# Reading a nanobody interface with Rpo11

Our target is the DNA-directed RNA polymerase subunit Rpo11.

Target sequence: MKIEVLEDEDERLKIEVHDNLTLLNLLNENLWKQRGLDYAAYAQDHPYISKPVLVVKSRNPKKALLDAADRIVEDARDLRKQLERELKD

Starting nanobody, numbered sequentially along the chain: QVQLVESGGGLVQAGGSLRLSCAASGITLSDSMAGWYRQAPGKERELVAGIFGGGGRLYYADSVKGRFTISRDNAKNTVYLQMNSLKPEDTAVYYCAAQSLRGYGPRYWGQGTQVTVSS

A model of the two together, with the target as the first chain:
């Protein structure tokens, strides 16, 4: 999995996550949960031709994206704890 | 062209209920993330309820858990927000939002519907 930063401005960040639409959707889902987020979307020049990118517009888009990733990590940790309880020896 | 049309807002006394509807065209909600945001005067827009993922995972903000229920009717291409036990703090403009799970396009927004909860 590769992450490529395509645009990096004060209130606008554009990234591409190569060959992982599921991860882009999961990041976007967690961006939906943040207060004060102005804009998060997949962007593409041509539908069905160009690879999708995630565009984040906020007062601090790097923090917004890192916070979304942190929530994914916490959800994965919670899943593991749930599995340990349900799958006990 | 994507359109999201909210309805069901209005004035209600505290403790009352309202049901918001969001009819979608140009986007298939069964293949989309959908949700309800609200914005009170002087506050930032916040997500109050969402339907995420292909399995229809539900999300609720802590402030509305147990009082609000989001649901989707795929045949009508409509998402609902049932709001029970309403409080004056729930007063806001409520916006429907949707975005394709197939990874293309922005988050689309409705025009908003006013909900006012009087004491």
């Amino acid at each position: 999995m590769k992450i490529e930063v395509l645009e990096d401005e004060d209130e606008r960040l554009k990234i591409e996550v190569h060959d992982n639409l599921t991860l882009l959707n999961l990041l976007n889902e967690n961006l939906w949960k943040q207060r004060g987020l102005d804009y998060a979307a997949y962007a593409q020049d041509h539908p069905y031709i160009s690879k999708p990118v995630l565009v984040v517009k906020s007062r601090n888009p790097k923090k917004a994206l890192l916070d979304a990733a942190d929530r994914i990590v916490e959800d994965a940790r919670d899943l593991r704890k749930q599995l340990e309880r349900e799958l006990k020896d | 062209q994507v359109q999201l049309v909210e309805s069901g807002g209005g004035l209600v006394q505290a403790g009352g209920s309202l049901r918001l509807s969001c009819a979608a065209s140009g986007i298939t909600l069964s293949d989309s993330m959908a949700g309800w945001y609200r914005q009170a005067p002087g506050k930032e827009r916040e997500l109050v309820a969402g339907i995420f993922g292909g399995g229809g995972r539900l999300y609720y903000a802590d402030s509305v858990k147990g009082r609000f229920t989001i649901s989707r009717d795929n045949a009508k291409n409509t998402v609902y927000l049932q709001m029970n036990s309403l409080k004056p703090e729930d007063t806001a403009v409520y916006y429907c939002a949707a975005q394709s799970l197939r990874g293309y396009g922005p988050r689309y927004w409705g025009q908003g519907t006013q909900v006012t909860v009087s004491s």

Every structure and binding effect we discuss is a model's prediction, presumably a reasonable guess, but never a measurement.

## R57W and Q99P

Introducing R57W and Q99P into the binder sharply lowers its predicted affinity. In the starting design, CDR2's R57 forms a salt bridge with target E29, while CDR3's Q99 hydrogen-bonds to target N28 and W32. Tryptophan has no charge and proline cannot donate hydrogen bonds, so either could be costly. The model cannot place this variant reliably, and the starting design remains our baseline.

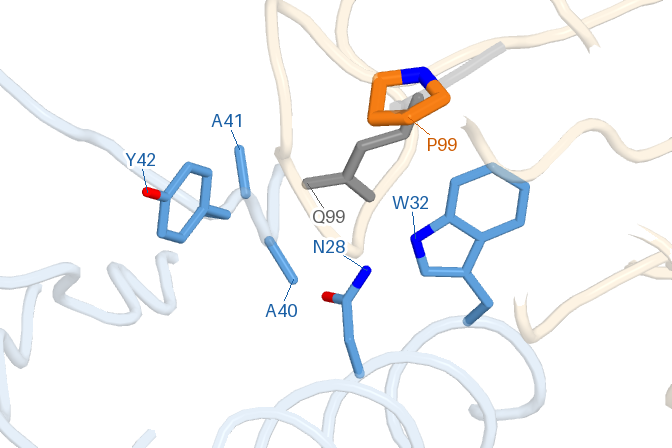
Q99P near target N28, W32 and Y42, with the old side chain gray, the new one orange and target residues blue. Throughout, dashed lines are the polar contacts of just the one model drawn; the text counts only contacts that most of the models share.

## M33N and G103L

With M33N and G103L, we likely have a better binder than the baseline. In CDR1, methionine lies against target E29 and W32, and the shorter asparagine keeps only W32. In CDR3, G103 grazes target Y42, and leucine finds no lasting partner. These contacts don't explain the gain, but both substitutions go forward.

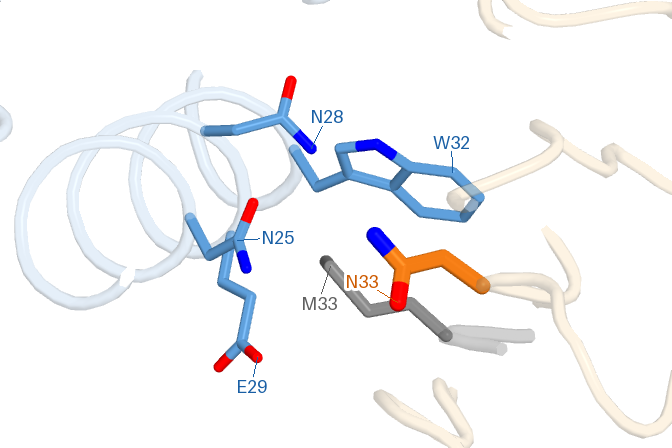
M33N beside target N28, E29 and W32.

## F52Y and Y104R

Per the model, binding after F52Y and Y104R moves steeply downward. CDR2's F52 rests on target E29 and W32, and CDR3's Y104 on target Y42, A43, Q44 and P52. The variant has no dependable pose to inspect. Perhaps the added hydroxyl crowds the target helix, or a charge suits the second site poorly. We keep the baseline.

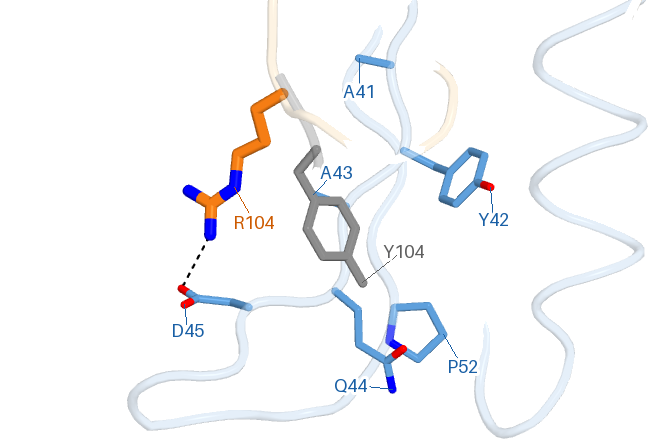
Y104R near target Y42, A43, Q44 and P52.

## R57P and Y104N

Introducing R57P and Y104N lowers the predicted affinity. Proline gives up the salt bridge to target E29, and asparagine keeps only target A43 from the tyrosine's broad footprint. Lost charge pairing, a constrained CDR2 backbone or thinner packing could each contribute. Neither substitution stays.

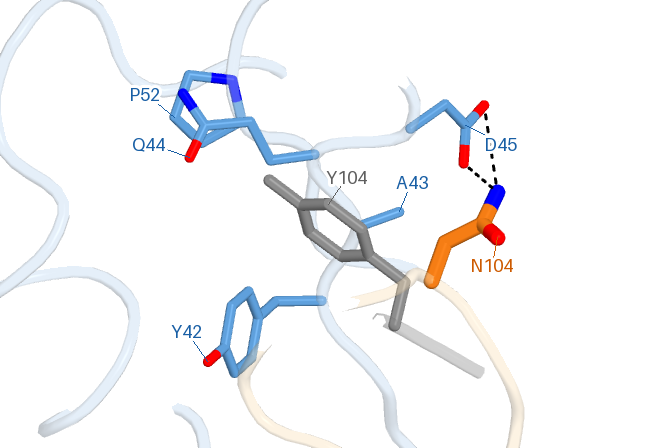
Y104N beside target Y42, A43 and Q44.

## R57G and Y104M

R57G and Y104M give us a binder likely on par with the baseline, which we retain. Glycine also loses the E29 salt bridge, while methionine settles against target L21 and P52. So that bridge may be dispensable, unless the new hydrophobic packing compensates for it. Either way, losing it seems an incomplete explanation for the previous round.

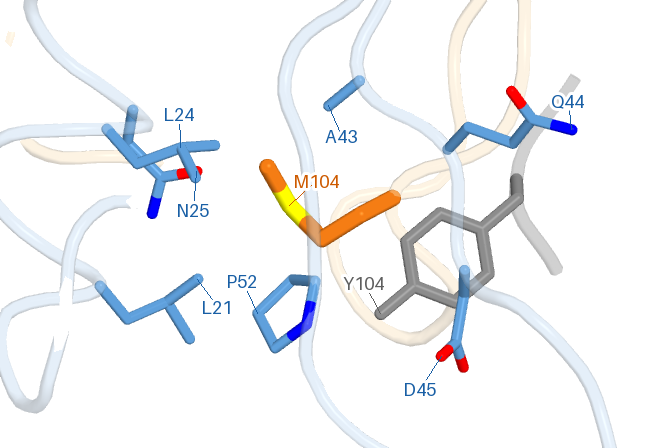
Y104M near target L21, A43 and P52.

## Y59F and L101Q

Per the model, binding after Y59F and L101Q moves neither up nor down. In CDR2, phenylalanine lies against target K33 just as tyrosine does, suggesting the hydroxyl matters little. In CDR3, glutamine trades leucine's packing on target Y42 for a hydrogen bond to target E29, and binder Y104 loses touch with target Q44. The baseline stands.

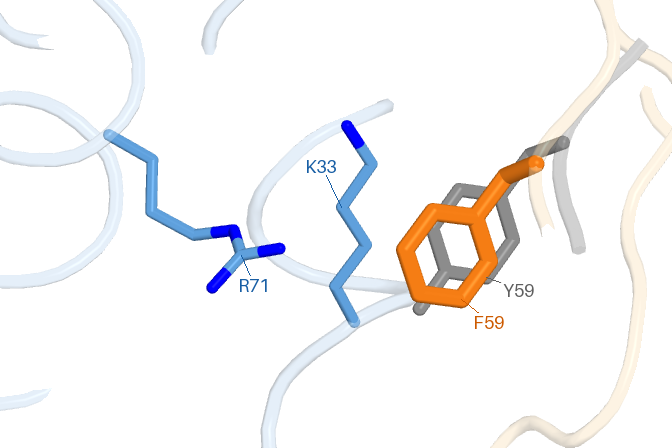
Y59F with target K33 and R71.

## F52Q and L101I

Introducing F52Q and L101I greatly reduces the predicted affinity, and the pose becomes uncertain. Glutamine removes the ring that covers target E29 and W32. Isoleucine adds a branch near the backbone where leucine meets target Y42. Since the last round tolerates glutamine at 101, I suspect the lost ring, though the pair cannot prove it. We drop both.

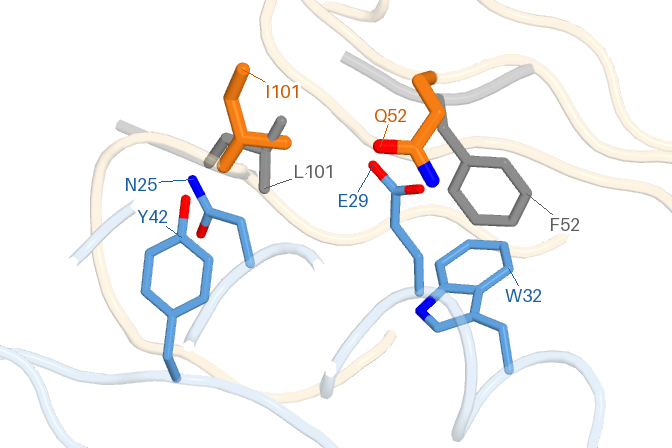
F52Q and L101I laid onto the baseline pose, near target E29, W32 and Y42.

## R57K and A98E

With R57K and A98E, we likely have a far poorer binder, with no trustworthy pose. Lysine keeps the charge that pairs with target E29, and even glycine has been tolerated there. That points toward CDR3's A98, which only brushes target W32 and may have no room for a larger, charged side chain. We stay with the baseline.

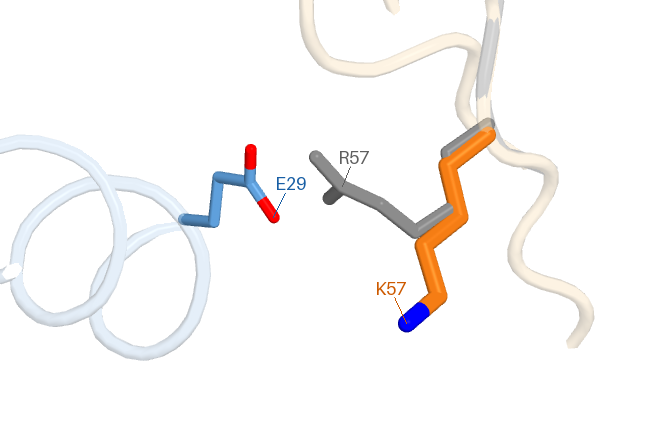
R57K laid onto the baseline pose, beside target E29.

## L101M and Y104W

Per the model, binding after L101M and Y104W stays about level. Methionine leaves target Y42 and just reaches target N25. Tryptophan keeps Y42 and picks up target L21, but gives up A43, Q44 and P52. Position 104 seems able to seat large hydrophobic groups in different ways. Neither substitution is adopted.

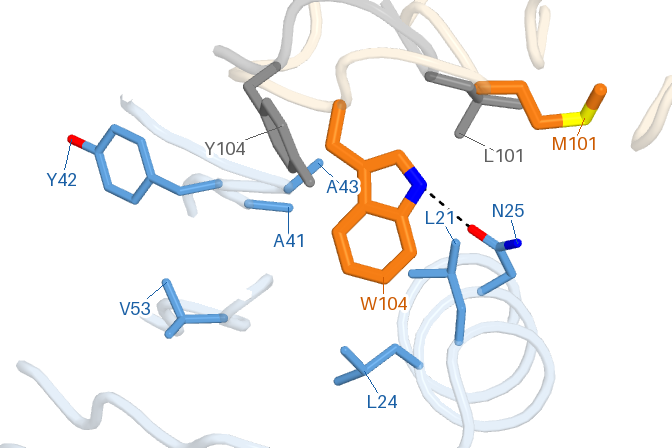
L101M and Y104W among target L21, N25 and Y42.

## P106A and R107M

Introducing P106A and R107M into CDR3 raises the predicted affinity. Alanine keeps proline's contact with target Y39. Where arginine meets only target W32, methionine also nestles against L37 and A40, and its backbone hydrogen-bonds to that of A40.

Notice the rest of the loop. Binder Q99 now packs against target Y42, binder S100 gains a backbone hydrogen bond to it, and binder L103 pairs backbones with target Q44, although binder Y104 leaves Y42. Removing proline's constraint and supplying a greasy side chain may together seat CDR3 better along the target strand. This pair joins the baseline.

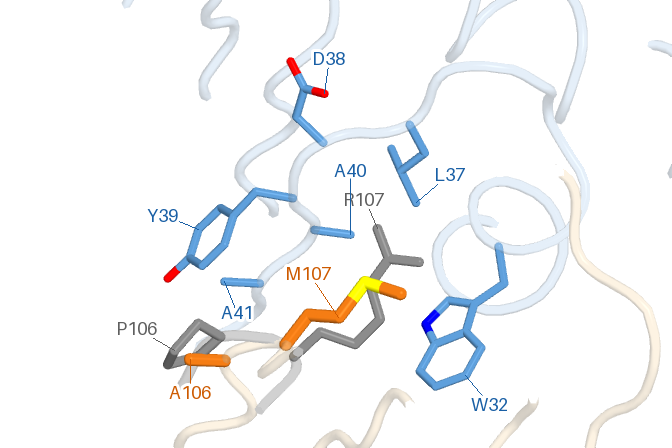
P106A and R107M against target W32, L37, Y39 and A40.

## A97W and G105Y

A97W and G105Y likely make a much poorer binder than this baseline. Both put large rings at close contacts in CDR3: A97 sits against target W32, and G105 pairs its backbone with that of target Y42. Crowding is plausible, but we get no reliable pose to check, and we keep neither.

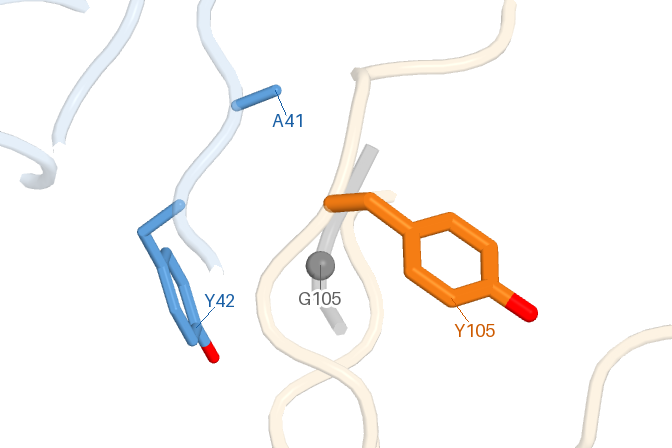
G105Y laid onto the baseline pose, beside target A41 and Y42.

## N33S and G105V

Per the model, binding after N33S and G105V falls a long way. Serine still touches target W32, and valine preserves the backbone bond to target Y42. The losses lie nearby: binder Q99 and S100 let go of Y42, and binder Y104 leaves target A43. A branched residue replacing glycine may distort the loop, though serine could share the blame. The baseline holds.

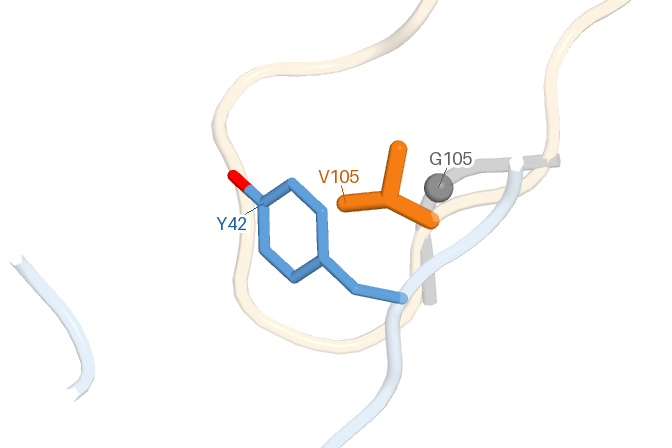
G105V beside target Y42.

## G35P and G53W

Introducing G35P and G53W cuts the predicted affinity severely, leaving no convincing pose. These glycines, in CDR1 and CDR2, make only glancing contact with target W32 and E29 respectively. Proline could disturb the nanobody's own strand, and tryptophan may simply not fit. We discard both.

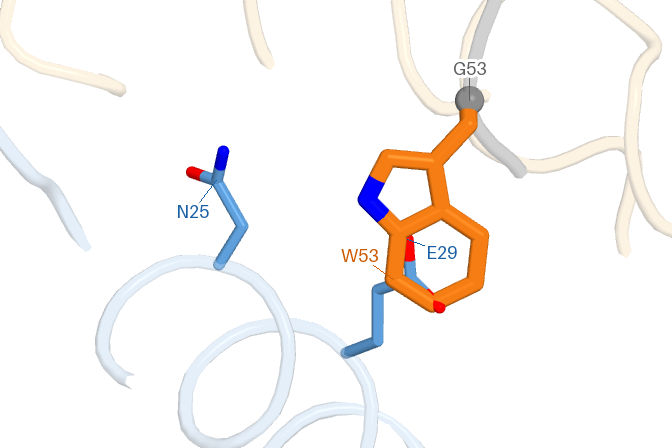
G53W laid onto the baseline pose, near target N25 and E29.

## L103R and Y104F

With L103R and Y104F, we likely have a better binder than the baseline. Arginine keeps the backbone pairing with target Q44, and also packs against target D45 and hydrogen-bonds to its backbone. Phenylalanine keeps target A43 but releases Q44 and D45. The long polar side chain plausibly suits this target loop, though we cannot credit it alone. Both go forward.

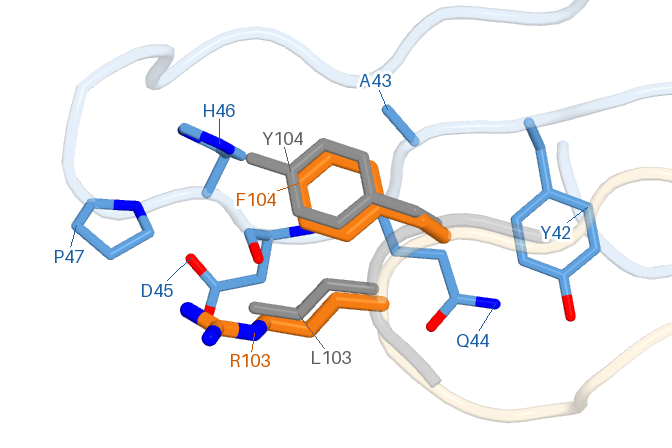
L103R and Y104F along target A43, Q44 and D45.

## F52D and Y59G

Per the model, binding after F52D and Y59G drops steeply, and the placement becomes unreliable. Aspartate replaces the ring over target W32 and would bring a negative charge near target E29. Glycine removes the side chain resting on target K33. Stripping both CDR2 rings probably leaves the helix poorly covered, and we keep the baseline.

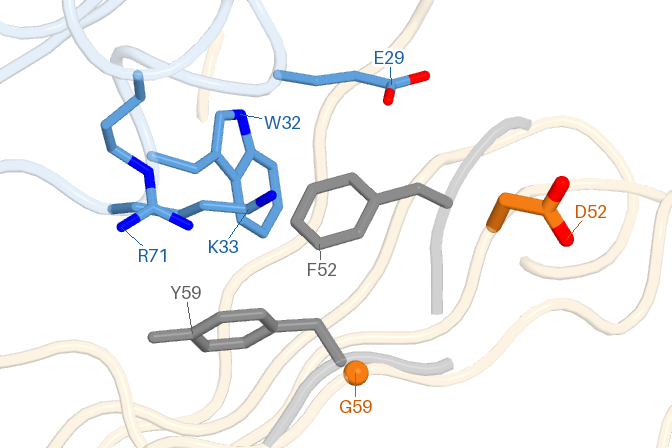
F52D and Y59G laid onto the baseline pose, facing target E29, W32 and K33.

## Y59N and G105N

Introducing Y59N and G105N lowers the predicted affinity. N59 still meets target K33. N105 keeps the backbone bond to target Y42 and packs against it, and binder M107 gains target Y39. Yet binder Q99 and S100 lose Y42, and binder F104 loses target A43. That echoes the valine round, suggesting that a side chain at 105 unseats its neighbors. Neither substitution is kept.

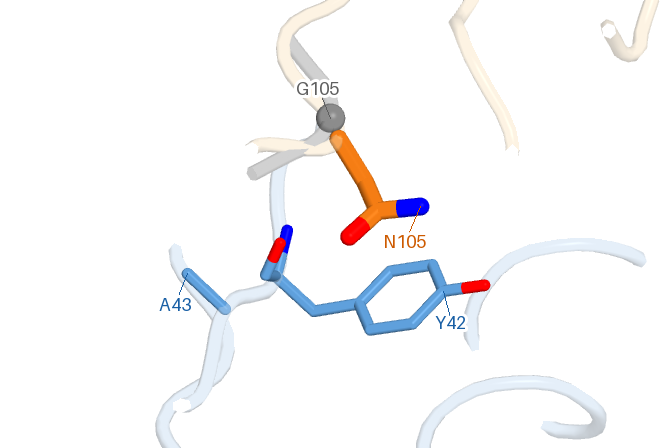
G105N beside target Y42 and A43.

## What this target wants

Our best design comes from the L103R and Y104F round. Relative to the start, it carries M33N, G103R, Y104F, P106A and R107M. It is predicted to bind far better, with a confidently modelled interface.

Final sequence: QVQLVESGGGLVQAGGSLRLSCAASGITLSDSNAGWYRQAPGKERELVAGIFGGGGRLYYADSVKGRFTISRDNAKNTVYLQMNSLKPEDTAVYYCAAQSLRRFGAMYWGQGTQVTVSS

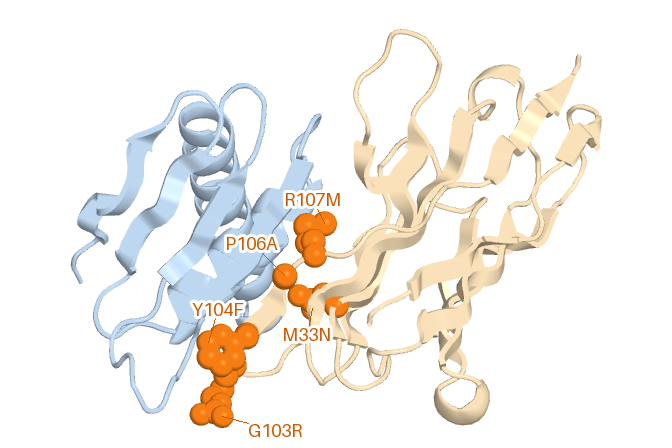
The final complex, with the target pale blue, the binder pale orange and side chains that differ from the start as orange spheres.

First, the predictions favor a close enclosure of target W32 by binder N33, Y37, L47, F52, A97, Q99 and M107. Keep phenylalanine at 52, since every pair replacing it fares badly, and a hydrogen-bonding glutamine at 99. Nearby, either tyrosine or phenylalanine at 59 suits target K33. Framework E44, R45 and E46, never varied here, hold target R35 and G36.

Second, they favor a CDR3 that follows the target's strand and adjoining loop, with backbone bonds from binder M107 to target A40, G105 to Y42, and R103 to Q44. That means glycine at 105, alanine with methionine at 106 and 107, a sizeable hydrophobic residue at 104, and arginine at 103 reaching target D45. Position 101 and the salt bridge from 57 look more negotiable.

Finally, the predictions argue against any side chain at 105, arginine or asparagine at 104, and bulk, charge or proline at the small binder positions 35, 53, 97 and 98. Because every round changes a pair, each of these preferences remains an inference.